The target is a protein-tyrosine-phosphatase from Spirochaetia, or possibly one domain of it.

Target sequence: MSEQKPLRVLFVCHGNICRSPAAEGAFKHLIQEREMLSRFVVDSAGTSSFHIGERPHPDTRRAAREKGVTLDSLARQFEVEDFDKFDWIFAMDHKNLSDLLSMATNDADRKKVVLFRTFDPQRESDPIPDVPDPYYGGFAGFQDVQRIVMRTAENILDFVLSGKTTVPK

The starting design is a 70-residue minibinder: QFPYPIDPDNHLASLRKRLEKLFRDARRYVRTGKIGGEPISLDNAIAHFRHRFDNIVEDLDEFLRLVRAQ

Computed backbone of the complex, before any changes:
């Protein structure tokens, strides 16, 4: 057990079976490769209740496996208590962001919530883009999500390790 | 890789609750054309409910294999 408190990171999408499990898996994979797993608490959650208890979507798992990432989460709903349990909460899209901010009751909690693709090195423009929801589409959409989360995880890790309390523009 | 249930009755109760919710949500869709308050096309609704049903069946299959495996 570390003498220092772990850095606590949460990824949030709508159903917690596609985008947020992919992001959780990518981040865990990265910190494991850097031998930092014990320094973090990493989890994911959804803003809805439709998929509670489900494993990640089969195509999410398949796309992750193509990148050497194994996903072992079970879908759960985001709870107000998560604001206390996590230092940073990454919303996968603007709808997720809006839902989380509506649940926050103070500025400290609101400051924890950040759009995931803020940290995407390939993001194109203002506004910061969504991670696309692949749920109703074909496998290519799941592969696209996997590429986005893998490349974005590096900058998120650097940010969280930096100790900065303000997100870049 | 997948969780082992400690209590078979608790696991089966969880699956039953998910199935009951699936049917309630499907009934609401039949009445309103909506899932979670949002209008959803018939093709997308079929895909949505099929996904949830298949997941429940897959979890039941895995559970039965684990309970009866030697």
């Amino acid at each position: 057990m570390s003498e220092q408190k772990p850095l606590r990171v949460l990824f949030v999408c709508h159903g917690n079976i596609c985008r947020s499990p992919a992001a959780e898996g990518a981040f865990k994979h990265l910190i494991q490769e850097r031998e930092m797993l014990s320094r973090f608490v990493v989890d994911s959650a959804g803003t809805s209740s439709f998929h509670i208890g489900e494993r990640p979507h089969p195509d999410t798992r398949r796309a992750a496996r193509e990148k050497g990432v194994t996903l072992d989460s079970l879908a759960r709903q985001f709870e107000v208590e998560d604001f206390d349990k996590f230092d940073w909460i990454f919303a996968m899209d603007h709808k997720n962001l809006s839902d989380l901010l509506s649940m926050a009751t103070n500025d400290a909690d609101r400051k924890k919530v950040v759009l995931f693709r803020t940290f995407d090195p390939q993001r194109e423009s203002d506004p910061i883009p969504d991670v696309p929801d692949p749920y109703y589409g074909g496998f290519a959409g799941f592969q696209d999500v996997q590429r986005i989360v893998m490349r974005t995880a590096e900058n998120i890790l650097d940010f969280v390790l930096s100790g900065k309390t303000t997100v870049p523009k | 890789q997948f969780p082992y249930p400690i209590d078979p009755d608790n696991h089966l109760a969880s699956l039953r609750k998910r199935l009951e919710k699936l049917f309630r949500d499907a009934r609401r869709y039949v009445r309103t054309g909506k899932i979670g308050g949002e209008p959803i096309s018939l093709d997308n609704a079929i895909a949505h409910f099929r996904h949830r049903f298949d997941n429940i069946v897959e979890d039941l299959d895995e559970f039965l294999r684990l309970v009866r495996a030697q």

The site consists mostly of target loops, which present the aromatic F50, Y135 and Y136 and the charged E54 and R55, with R61 on a nearby helix. Every structure and change in binding here comes from computation, not experiment. Each mutant is built on and compared with the baseline, the best design so far, and all mutations are in the binder.

If D25E, H51Q and R52D are made, would you predict a stronger or weaker binder?

Result: Weaker, with no reliable pose. In the baseline, D25 rests on target F50, R52 hydrogen-bonds to the F50 backbone, and binder H51 touches target I17, H57 and Y135 while hydrogen-bonding to E54. Any of these could be missed.

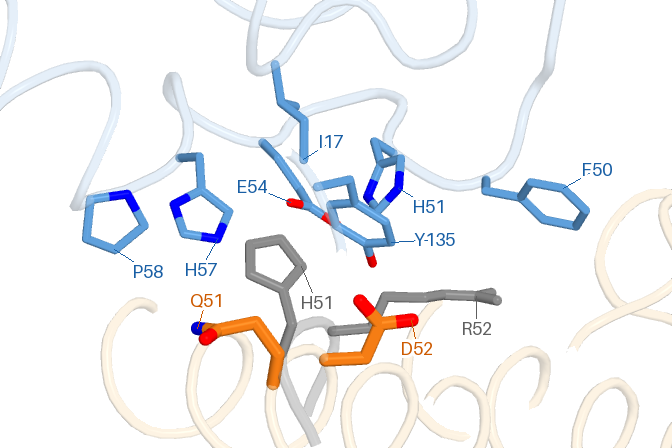
H51Q and R52D overlaid on the baseline pose near target F50, E54 and Y135, with old side chains gray, new ones orange and target residues blue. Each close-up shows one of several predicted models, with close polar atoms joined by dashes; the description keeps to bonds found in a majority of the models.

What consequence do F2L and E58K have for predicted binding?

Result: It weakens, and placement becomes uncertain. Loop residue F2 only grazes target R55, but E58, on helix 2, forms a salt bridge with target R61. Lysine would plausibly turn that attraction into repulsion.

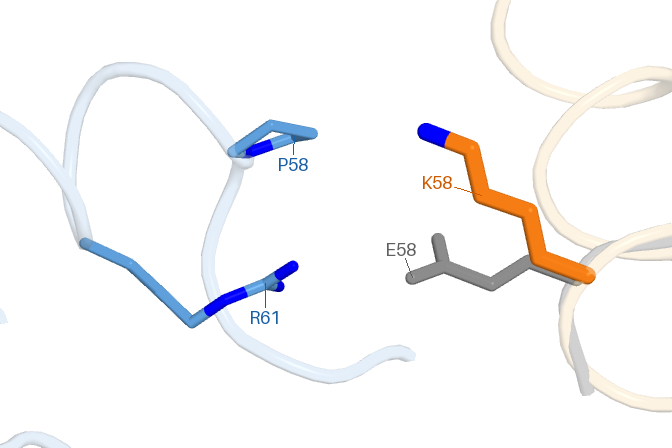
E58K overlaid on the baseline pose near target P58 and R61.

Would you expect F2Y, R18T and K21M to destabilise the complex?

Result: Yes, it is likely destabilised, and no dependable pose emerges. From helix 1, R18 reaches target G53 and K21 reaches S49. Shortening one and removing both charges may loosen this edge, though F2Y could also contribute.

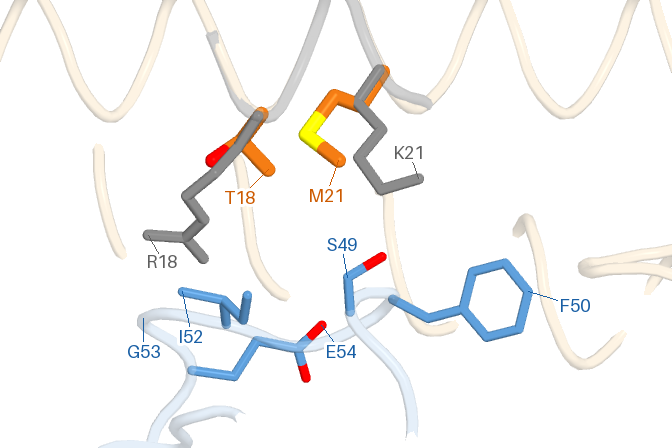
R18T and K21M overlaid on the baseline pose near target S49 and G53.

With K21R, N44G and H51N, would you predict a stronger or weaker binder?

Result: Neither; it is comparable, but in a different pose. Position 44 loses target Y136, position 51 loses all steady contact, and R21 lies against the like-charged target R55 instead of S49. These contacts do not explain the tie, and the baseline stays.

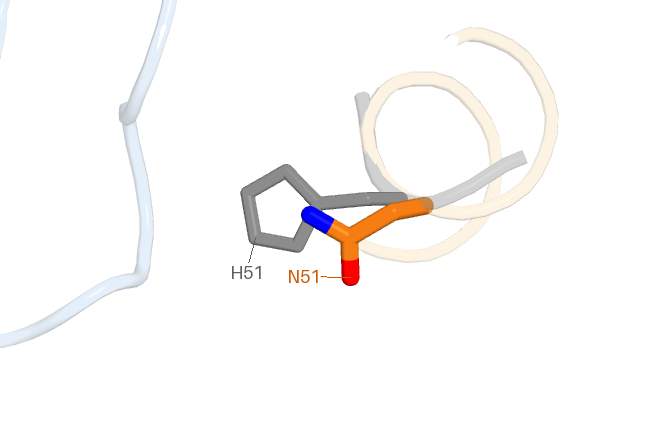
H51N, with the old binder laid onto the new pose and no target residue near enough to draw.

What do I35L and A47I do to predicted binding?

Result: It becomes much stronger, and both mutations enter the baseline. Loop residue 35 still packs against target F50. On helix 2, A47 had no steady contact, whereas I47 reaches target Y136. Covering that ring with a larger nonpolar side chain is a plausible gain, although neither mutation is tested alone.

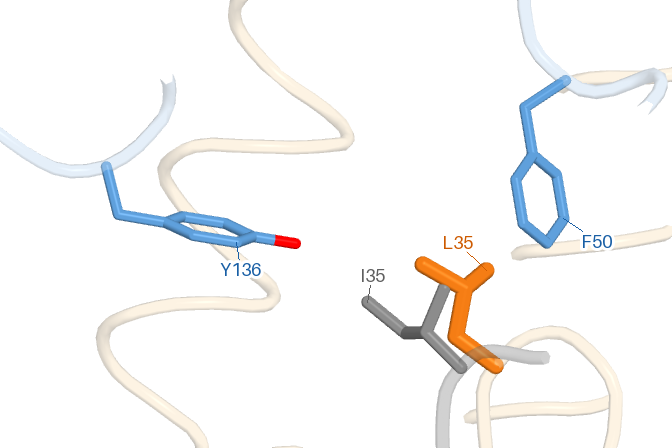
I35L beside target F50 and Y136.

Would you expect L35F and D59E to destabilise the complex?

Result: Yes, it is likely destabilised severely. F35 still meets target F50, and residue 59 goes from brushing target G53 to lying against R55. Binder N55 trades packing for a hydrogen bond with target E54. The added bulk may fit poorly, but the contacts give no clear cause.

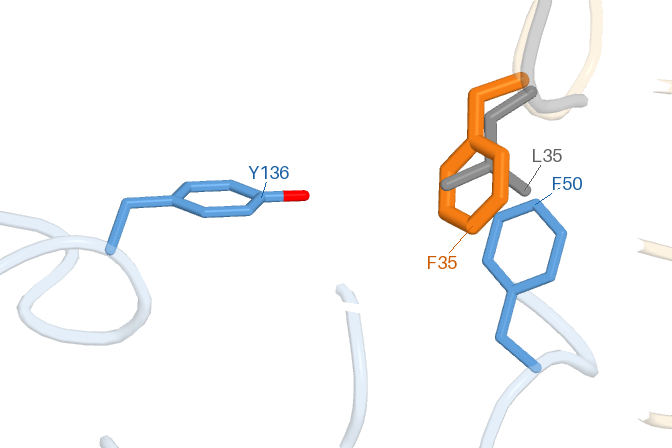
L35F beside target F50 and Y136.

If R18Q, H48K and N55D are made, is the predicted binder stronger or weaker?

Result: Much weaker, with no trustworthy pose. H48, on helix 2, lies against target F50 and Y135 and hydrogen-bonds to the latter, a fit that flexible lysine may not reproduce. D55 would put an acid beside target E54, while Q18 shortens the reach toward G53.

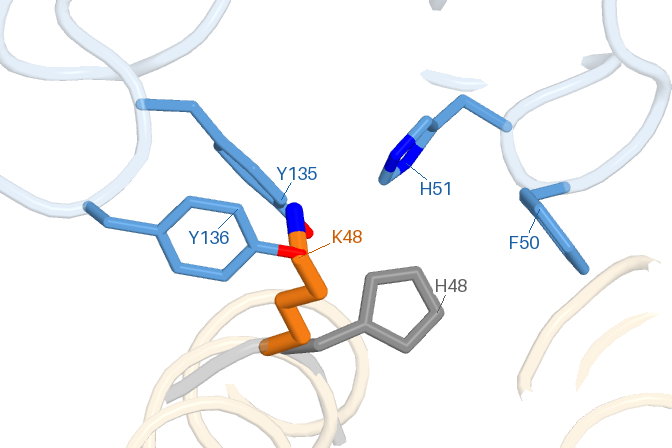
H48K overlaid on the baseline pose near target F50, Y135 and Y136.

What consequence do H51T, E58L and E62Q have for modelled binding?

Result: It weakens. T51 keeps only target Y135, losing I17, H57 and the hydrogen bond to E54, although binder N55 gains one there. L58 gives up the R61 salt bridge and merely skims target P58, and Q62 holds target R55 by a hydrogen bond in place of a salt bridge. Both the ring and the charges may matter.

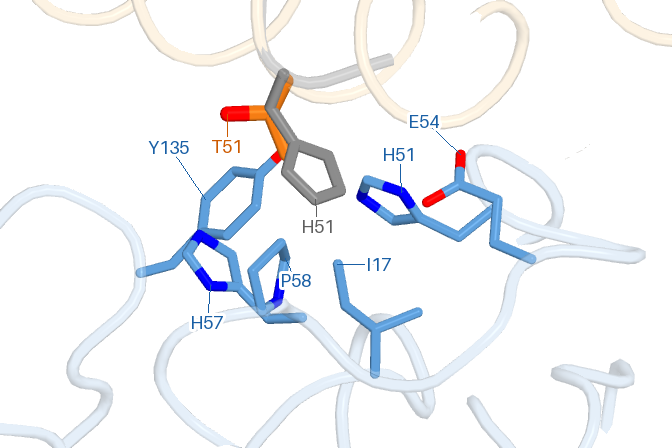
H51T among target I17, E54, H57 and Y135.

Would you expect I40L and R52A to destabilise the complex?

Result: Yes, greatly, and the prediction settles on no pose. Loop residue I40 sits against target Y136, and leucine reshapes that contact. On helix 2, alanine can neither replace the R52 hydrogen bond to the F50 backbone nor stretch across target F50 and H51.

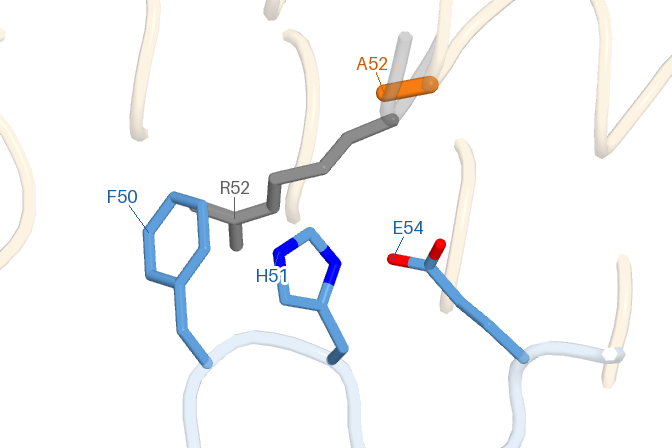
R52A near target F50, H51 and E54.

Given R52M and E62D, would you predict a stronger or weaker binder?

Result: Much weaker. M52 leaves target F50 and H51 for E54, and binder K21 and D25 lose their contacts with S49 and F50. D62 preserves the salt bridge to target R55, and D59 adds another, so suspicion falls on the missing arginine and its backbone hydrogen bond.

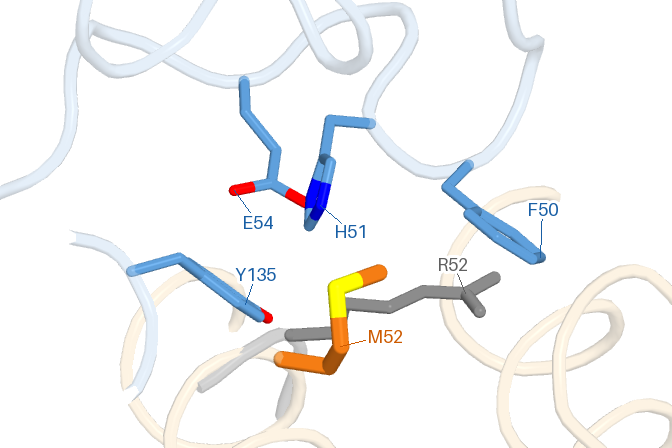
R52M near target F50, H51 and E54.

How do K21M, N44E and H48A affect predicted binding?

Result: It becomes far weaker, without a credible pose. Alanine removes the ring and hydrogen bond that H48 offers target Y135. E44 also brings a charge beside target Y136, and M21 replaces the lysine touching S49, so the blame cannot be apportioned.

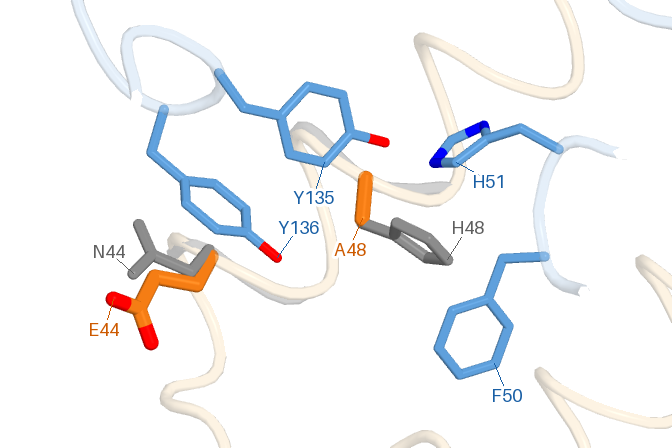
H48A and N44E overlaid on the baseline pose near target F50, Y135 and Y136.

Would you expect R18E, L35R and R52K to destabilise the complex?

Result: Yes, it is likely much less stable, and the pose is unresolved. E18 reverses a charge near target G53, and R35 puts a charge where leucine covers target F50. K52 stays positive but lacks arginine's flat guanidinium group, which may suit the F50 backbone better.

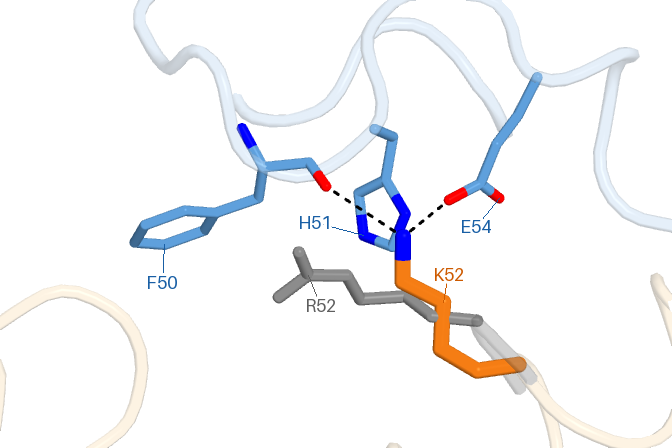
R52K near target F50, H51 and E54.

If N55A, D59G and E62D are made, would you predict a stronger or weaker binder?

Result: Much stronger, and all three join the baseline. A55 still packs against target E54, G59 no longer brushes G53, and D62 keeps its salt bridge to R55. Binder R18 gains a hydrogen bond to the G53 backbone and E58 now lies against target R55, although D25 leaves F50. Smaller side chains on helix 2 may let this target loop settle closer, but no single mutation can claim the credit.

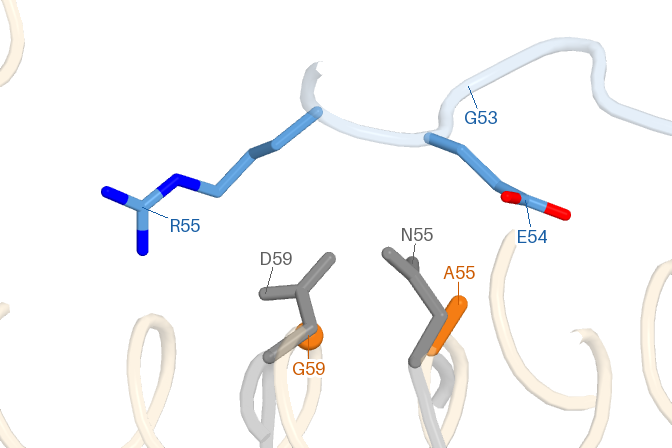
N55A and D59G beside target G53, E54 and R55.

What consequence do L35K, A55Q and D62N have for predicted binding?

Result: It becomes much weaker, with no convincing pose. K35 brings charge to target F50, Q55 restores bulk beside E54, and neutral N62 cannot form the salt bridge to R55. Each could be costly.

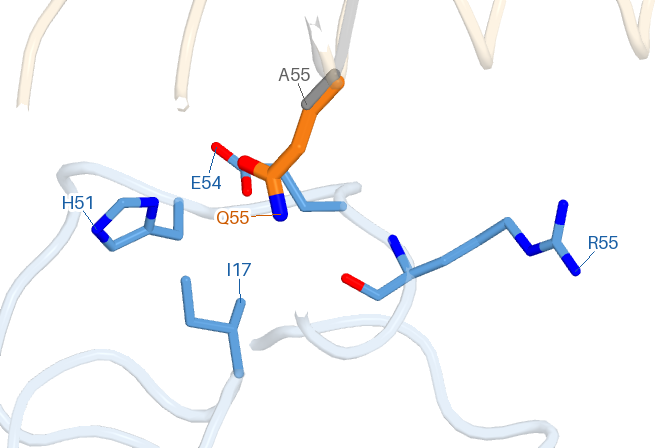
A55Q overlaid on the baseline pose near target E54 and R55.

Would you expect F2L, N10E and R24A to destabilise the complex?

Result: No, stability likely stays about the same, and the baseline is kept. Helix 1 positions 10 and 24 have no steady target contact before or after, and L2 only grazes target R55. This supports E58K as the likelier culprit in the earlier F2L mutant.

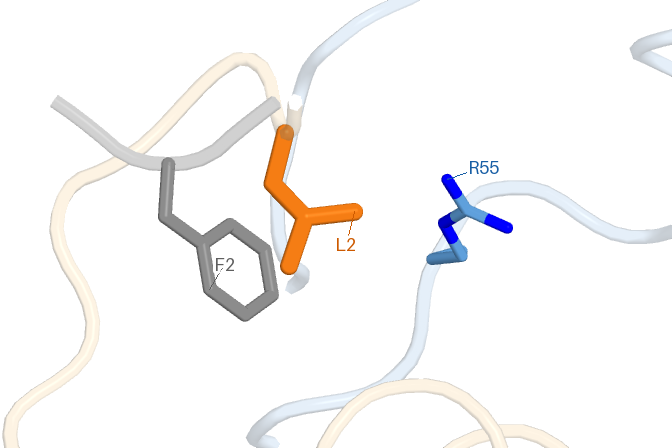
F2L near target R55.

With R18Q and R52D, is the predicted binder stronger or weaker?

Result: Far weaker, and it cannot be placed reliably. Both arginines hydrogen-bond to the target backbone, R18 at G53 and R52 at F50. Glutamine may fall short, and aspartate would bring negative charge toward target E54.

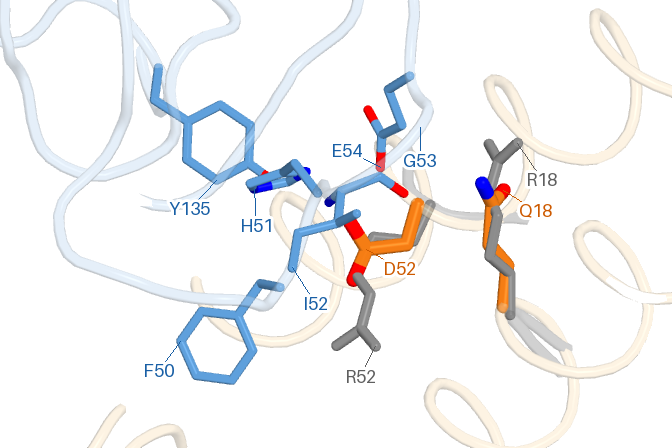
R18Q and R52D overlaid on the baseline pose near target F50, G53 and E54.

What do H51L, E58Q and D62W do to modelled binding?

Result: It weakens sharply, leaving no clear pose. Leucine cannot make the histidine's hydrogen bond to target E54. Q58 and W62 remove the acids that pair with target R55 and, in the case of E58, also R61.

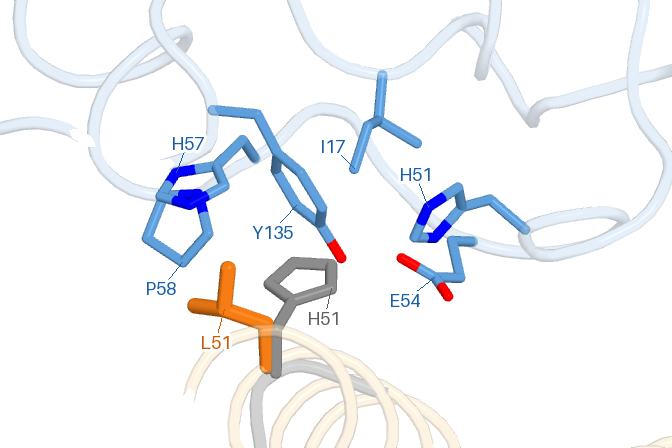
H51L overlaid on the baseline pose near target I17, E54, H57 and Y135.

Would you expect F2L and L19R to destabilise the complex?

Result: No, stability is likely about unchanged, so neither is adopted. Position 2 and helix 1 position 19 make no steady target contact with either the old or new side chains.

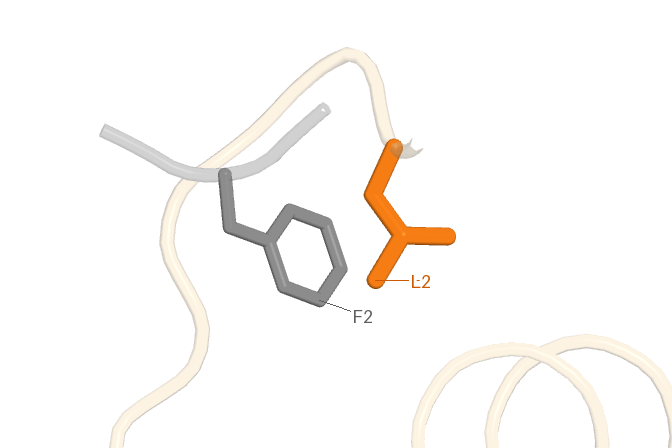
F2L, with the old binder laid onto the new pose and no target residue near enough to draw.

The best design carries I35L, A47I, N55A, D59G and E62D. It is predicted to bind far better than the start, with a confidently modelled interface.

Final sequence: QFPYPIDPDNHLASLRKRLEKLFRDARRYVRTGKLGGEPISLDNAIIHFRHRFDAIVEGLDDFLRLVRAQ

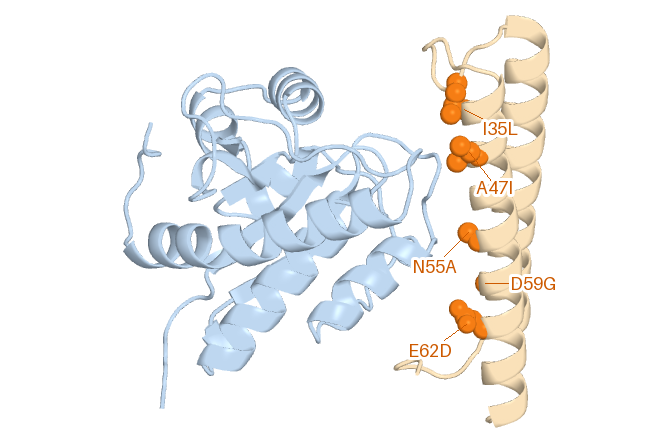
The whole final complex, target pale blue and binder pale orange, with side chains that differ from the start as orange spheres.

The predictions favor medium-sized aliphatic side chains against the target's aromatic rings: binder L35 on F50, and I40 and I47, alongside polar N44, on Y136. They favor histidines at binder positions 48 and 51, which combine packing on target Y135 with hydrogen bonds to Y135 and E54 respectively. Arginines at 18 and 52 hold the backbone of the target's F50–G53 loop, small residues at 55 and 59 appear to leave it room, and acids at 58 and 62 meet target R55 and R61.

The predictions disfavor replacing either arginine or H48, neutralising or reversing those acids, and placing charge or phenylalanine at 35. Binder H51 is replaced without predicted loss only in a different pose, while positions 2, 10, 19 and 24 tolerate the mutations tried on the final baseline. Because every mutant combines mutations, these preferences for individual positions remain inferences.